# Mutating a minibinder against a response regulatory domain

The target is a response regulatory domain-containing protein from Pseudomonadota. The site is a mostly helical surface with adjoining loops, where exposed methionines and prolines lie among charged side chains.

Target sequence: MDGLRGRRVLIVEDEYLLAEDLRMTLERFGAEVLGPVPSVGEAMATVADNPELDGAVLDMNLRGNMVFPVADMLTARGVPFFFTTGSATSAIPERYVGVMRFEKPFDPDIVAVELGKCLALAMRL

Starting minibinder, 64 residues: MRLFDVFLVIDGKEMFLARAPEEELKDYHGVQIDRPATIPTYFIFRDAETGKEIKVDSNGVILN

Backbone model:
Amino acid sequence: MDGLRGRRVLIVEDEYLLAEDLRMTLERFGAEVLGPVPSVGEAMATVADNPELDGAVLDMNLRGNMVFPVADMLTARGVPFFFTTGSATSAIPERYVGVMRFEKPFDPDIVAVELGKCLALAMRL
Amino acid sequence: MRLFDVFLVIDGKEMFLARAPEEELKDYHGVQIDRPATIPTYFIFRDAETGKEIKVDSNGVILN
Repeated sequence: MDGLRGRRVLIVEDEYLLAEDLRMTLERFGAEVLGPVPSVGEAMATVADNPELDGAVLDMNLRGNMVFPVADMLTARGVPFFFTTGSATSAIPERYVGVMRFEKPFDPDIVAVELGKCLALAMRL
Repeated sequence: MRLFDVFLVIDGKEMFLARAPEEELKDYHGVQIDRPATIPTYFIFRDAETGKEIKVDSNGVILN
């Protein structure tokens, strides 16, 4: 839990109940949640408007649009992120094969714990 | 494989996003970024080999 306390985390997810479950879980771990936003376009706008963003959880397929442009923006800014994905996993650009992915259905607590570890390591660097 | 350097421009500020193969460009120019219409927002696709650029707004319209 110590890695998420006071951190600003973006959630990009178009499934309403999952988005709320993730938001409530990350908030319980102490994060400030941006969004959730349900589309690539809204996510890109949110990233552009929030230079203090610390991390993100990105649904790979948002209403048929792939999330990778959002991941590119985050990568350019050095912001760590994870993907969530449905059971029909799409091809992933080679630049993102090393990014942690959580297949639905997943336990949001595990996502929060892993993201907290990732953010804690990034802080020491 | 034909590679492009992809940039996002919002209100005159340019950000490099990725070097991506041609087949991935559709993931960028089909996206409607939630910004006021008065804020210029577009992508630049620069051919990594030739340096030729194409500017495309968030609605897929090619800009000159």

All structures and binding outcomes here come from computation, and none from experiment.

In the starting model, binder strand residues L8, M15 and L17 gather around target M73. The binder's first helix sets E24, D27 and Y28 against a patch made of target M66, P69, D72, P93 and R95. A binder loop carrying V31, I33, D34 and R35 follows the target from V40 to D49, and binder F43 rests on target M44. Each mutant is compared with the reference, meaning the best design so far.

## A to V at position 20

Binder A20, on the second strand, only grazes target R95. Valine here is expected to help, and this mutant becomes the reference.

V20 brushes target D72 and R95. Meanwhile, binder L17 loses its contact with D72, A18 comes off R95, and Y28 drops its hydrogen bond to R95, so the contacts do not explain the gain. Valine's preference for strands may support the binder's fold.

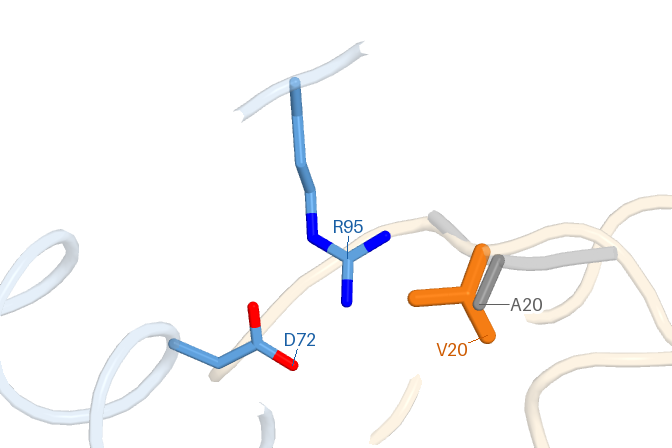
A to V at position 20, with the old side chain in gray, the new one in orange, and target D72 and R95 in blue. Throughout, dashed lines are the polar contacts of just the one model drawn; only those that persist from model to model count as bonds in the text.

## V to Q at position 20

Glutamine offers a longer, polar side chain where binder V20 lightly touches target D72 and R95. Predicted binding is essentially unchanged, so the reference keeps valine.

Q20 hydrogen bonds to D72 and lies against R95. The cost of ordering a flexible side chain and stripping away its water may cancel what those contacts provide.

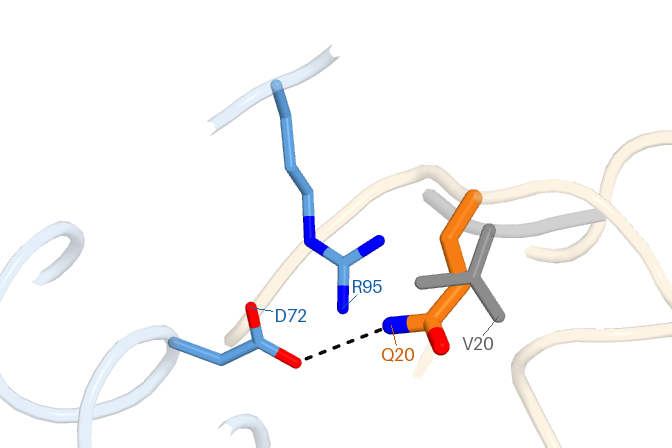
V to Q at position 20, beside target D72 and R95.

## D to Y at position 27

In the reference, binder D27 sits on the first helix against target P69. The change to tyrosine is expected to help and is carried forward.

Y27 keeps the P69 contact and also reaches target M66 and F68. An aromatic ring probably suits these nonpolar side chains better than a short carboxylate that prefers water.

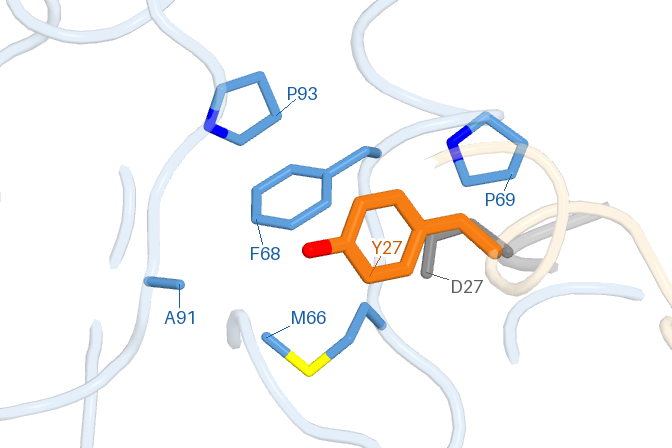
D to Y at position 27, with target M66, F68, P69, A91 and P93.

## Y to W at position 28

Binder Y28, next along the helix, leans on target P69 and, in the current reference, hydrogen bonds to both D72 and R95. Tryptophan is expected to hurt badly, and tyrosine stays.

The mutant cannot be placed reliably on the target. Tryptophan is bulkier and lacks tyrosine's hydroxyl, which can both donate and accept a hydrogen bond, so it plausibly cannot serve both charged partners.

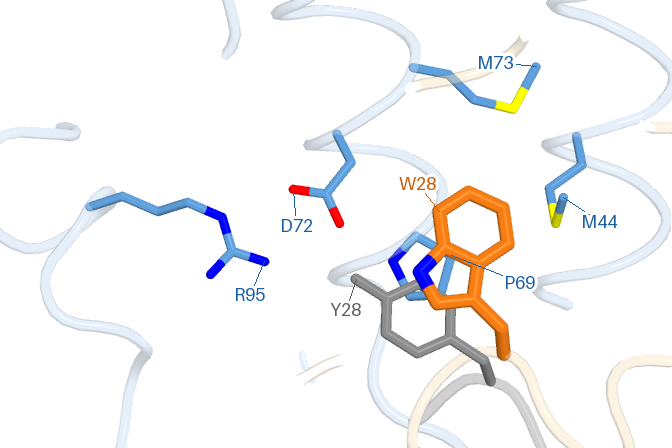
Y to W at position 28, among target M44, P69, D72, M73 and R95.

## L to M at position 17

From the second strand, binder L17 presses against target D72 and M73 in the reference. Swapping in methionine is expected to hurt, so leucine is retained.

M17 touches target M44 and M73 but leaves D72, and binder L8 loses its contact with M73. Branched leucine may fill this space in a way that a flexible, unbranched chain does not.

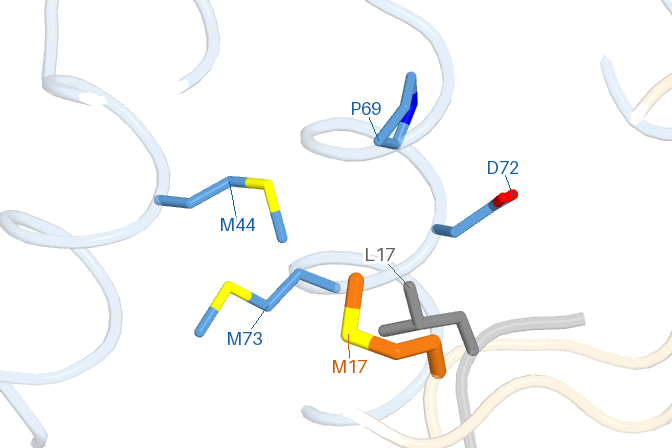
L to M at position 17, with target M44, P69, D72 and M73.

## A to L at position 18

Binder A18, on the same strand, makes only glancing contact with target D72 and R95. Leucine is expected to be neutral and is not adopted.

L18 does settle against both residues. Covering charged side chains with a hydrophobic one may simply earn little.

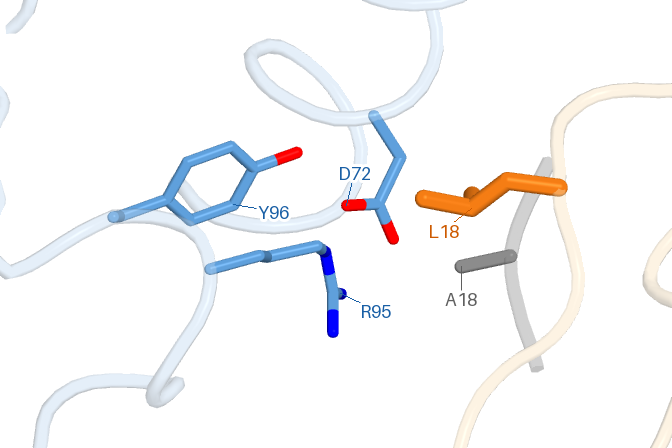
A to L at position 18, near target D72, R95 and Y96.

## L to E at position 8

Binder L8 lies on the first strand, touching target M73. Putting glutamate here is expected to help, and E8 joins V20 and Y27 in the reference.

E8 still contacts M73, presumably through the nonpolar stem of its side chain. Elsewhere, a backbone-to-backbone hydrogen bond appears between binder D34 and target G41. The benefit may therefore be indirect, coming from a small adjustment in how the binder sits.

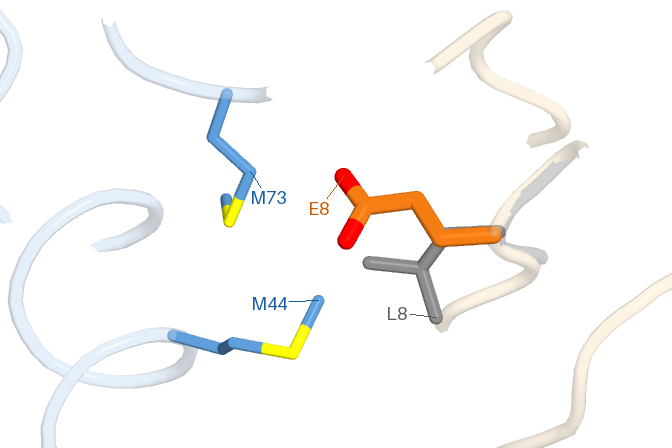
L to E at position 8, beside target M44 and M73.

## M to E at position 15

Binder M15, on the second strand, touches target M73 in the starting design but has no consistent partner in the reference. Glutamate is expected to hurt severely, and the mutation is dropped.

No dependable bound arrangement emerges, and the contacts do not say why. An extra negative charge might disturb the sheet, which now also carries E8.

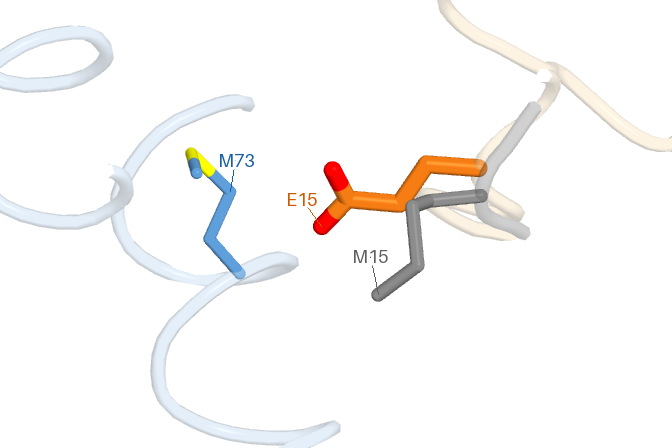
M to E at position 15, overlaid on the reference pose near target M73.

## E to D at position 24

Binder E24, in the first helix, rests on target P93 and forms a salt bridge with R95. Shortening it to aspartate is expected to hurt a great deal, so E24 remains.

D24 keeps the salt bridge but loses P93. Binder Y28 also loses its hydrogen bond to target R95, E8 leaves M73, and L17 leaves D72, although Y27 picks up target P69, a contact that comes and goes between models. Glutamate's length probably lets the charges pair without pulling the rest of the interface out of place.

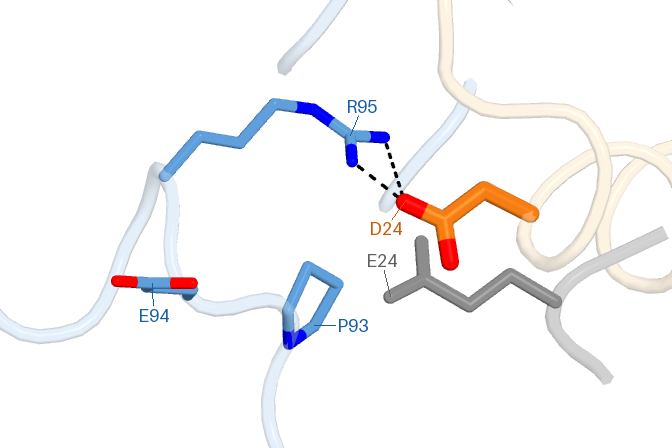
E to D at position 24, with target P93, E94 and R95.

## D to P at position 34

Binder loop residue D34 makes the backbone hydrogen bond to target G41 and lies against E42, despite their like charges. With proline, the change is expected to hurt greatly, and the reference stands.

The prediction yields no trustworthy complex. Proline has no backbone NH and restricts the chain's shape, either of which could spoil the loop's approach to G41.

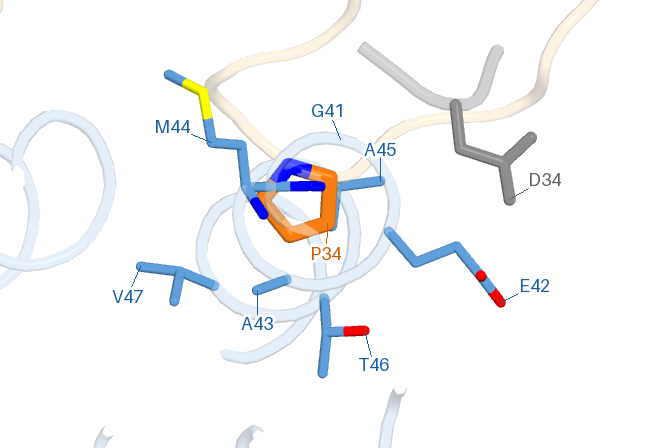
D to P at position 34, overlaid on the reference pose along target G41 through V47.

## L to K at position 17

This mutant puts a positive charge where binder L17 meets target D72 and M73. It is expected to hurt badly and is set aside.

Lysine could in principle pair with D72, but the binder finds no convincing placement. Burying a charge beside M73 is a likely cost. Together with the methionine result, this suggests that both leucine's shape and its nonpolar character matter.

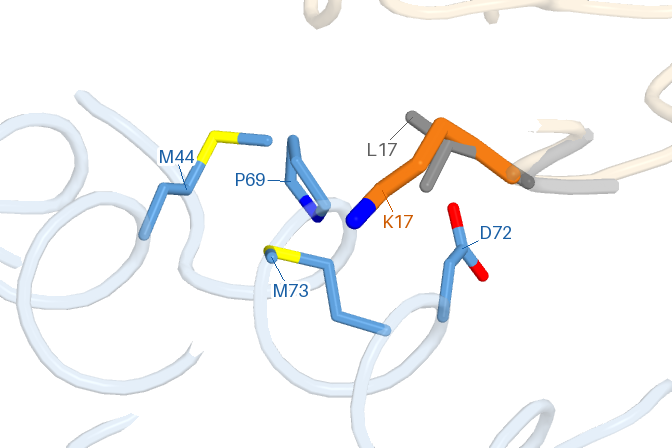
L to K at position 17, overlaid on the reference pose with target M44, P69, D72 and M73.

## Q to T at position 32

Binder Q32, in the loop, just skims target G41. Threonine is expected to hurt, so glutamine is kept.

T32 skims both G41 and target M44, a difference too small to explain the result. Branching close to the backbone might alter the loop's preferred shape.

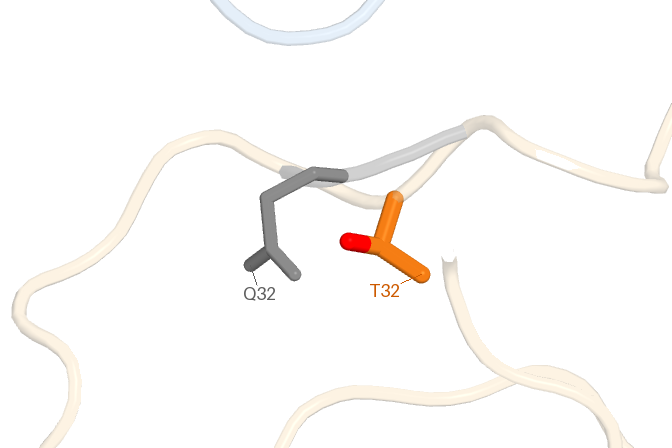
Q to T at position 32 of the binder.

## T to V at position 41

Binder T41 sits on the third strand with no persistent target contact. Replacing it with valine is expected to hurt, and the reference is unchanged.

V41 has no regular partner on the target either. Since the swap trades a hydroxyl for a methyl, the cause may be a lost polar interaction within the binder.

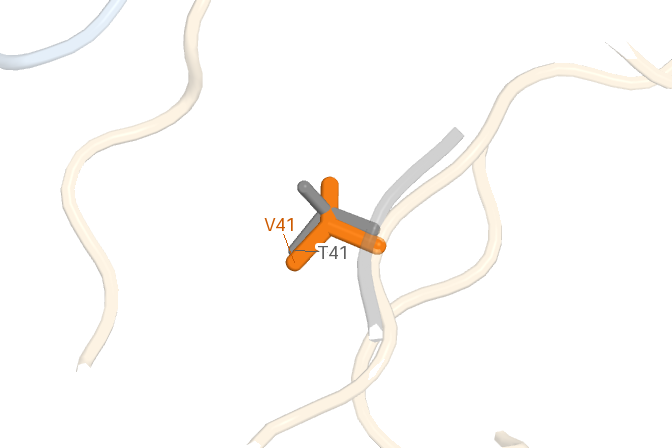
T to V at position 41 of the binder.

## L to K at position 3

On the first strand, binder L3 makes no lasting contact with the target. Lysine is expected to make no real difference, and leucine stays.

K3 is likewise uninvolved in the interface, which probably explains why the charge is tolerated.

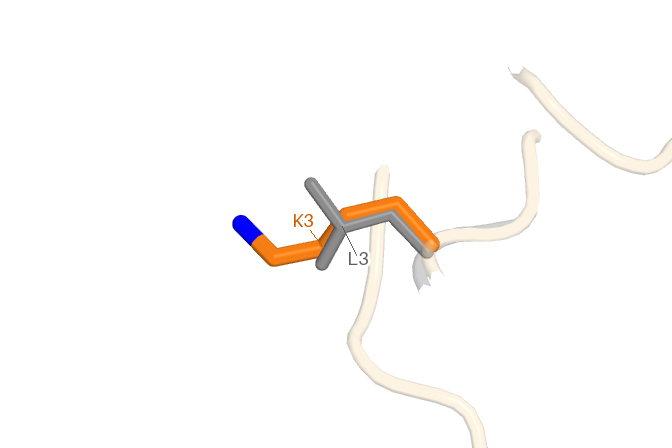
L to K at position 3 of the binder.

## Y to A at position 27

In the reference, binder Y27 covers target M66 and F68. Trimming it to alanine is expected to hurt severely, so the ring is retained.

A27 touches only target P69, and the binder shifts. Binder E8 trades target M73 for a salt bridge with R77, while binder I10 and M15 meet target A48 and A76, respectively. Binder E24 loses P93, and Y28 loses its hydrogen bond to R95. As tyrosine outperforms both aspartate and alanine, its broad ring probably helps anchor the helix.

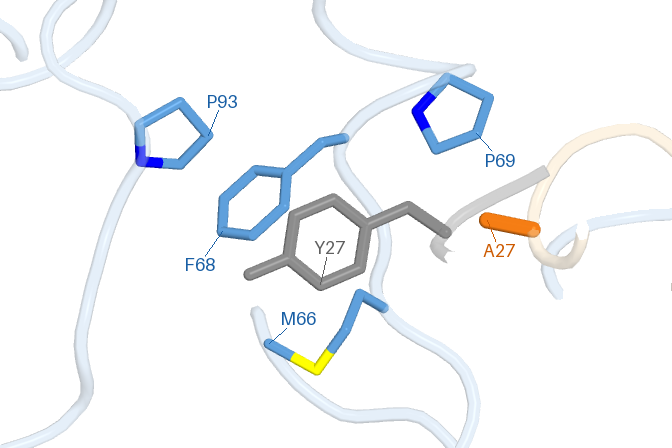
Y to A at position 27, with target M66, F68, P69 and P93.

## D to N at position 34

Asparagine keeps the size of binder D34, which bonds to the backbone of target G41, while removing the negative charge next to target E42. The mutation is expected to hurt greatly, and aspartate stays.

No reliable binding geometry is found, so there are no contacts to explain the loss. With proline also faring poorly, aspartate itself may help shape the loop, outweighing any repulsion from E42.

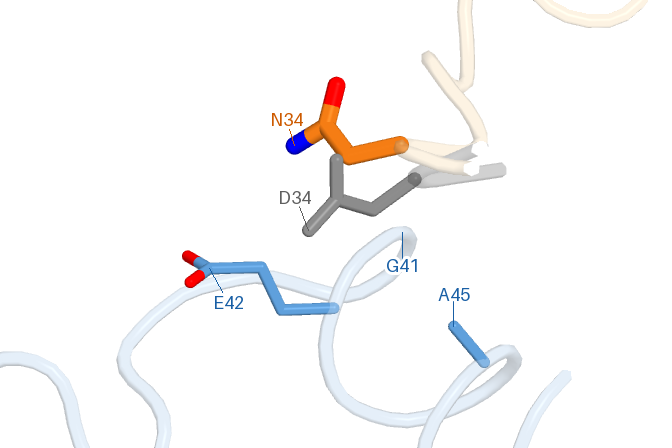
D to N at position 34, with target G41, E42 and A45.

## The resulting design and what the target favors

The best design carries A to V at position 20, D to Y at position 27 and L to E at position 8. It is predicted to bind far better than the start, with a confidently modelled interface.

Final sequence: MRLFDVFEVIDGKEMFLARVPEEELKYYHGVQIDRPATIPTYFIFRDAETGKEIKVDSNGVILN

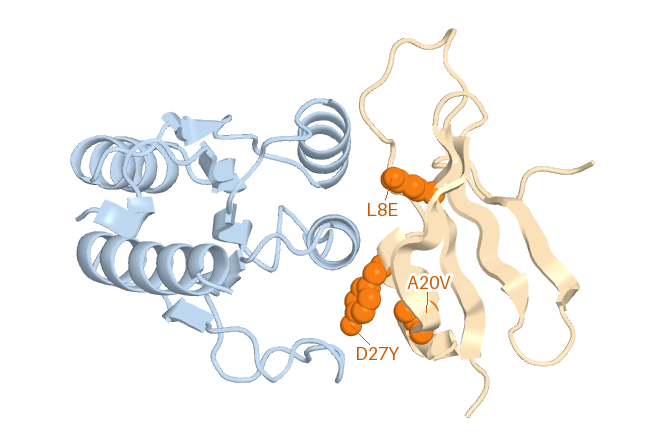
The final complex, with the target in pale blue, the binder in pale orange, and the changed side chains E8, V20 and Y27 as orange spheres.

On the binder's helix, the predictions favor an aromatic ring at 27 over target M66 and F68, tyrosine at 28 bonding to D72 and R95, and glutamate at 24, long enough to reach both P93 and R95. On the strands, they favor leucine at 17 against target D72 and M73, glutamate at 8 beside M73, and valine at 20, where glutamine does about as well.

In the loop, they favor aspartate at 34, with its backbone bonded to target G41. Nonpolar binder V31, I33 and F43 cover target V40, M44 and A45, and binder R35 pairs with target D49, though no mutant tests these four.

The predictions argue against lysine at 17, glutamate at 15, a small side chain at 27 and proline at 34. They also discourage seemingly conservative swaps at binder positions 17, 24, 28 and 34, and favor keeping binder Q32 and T41 even though these have little or no contact with the target.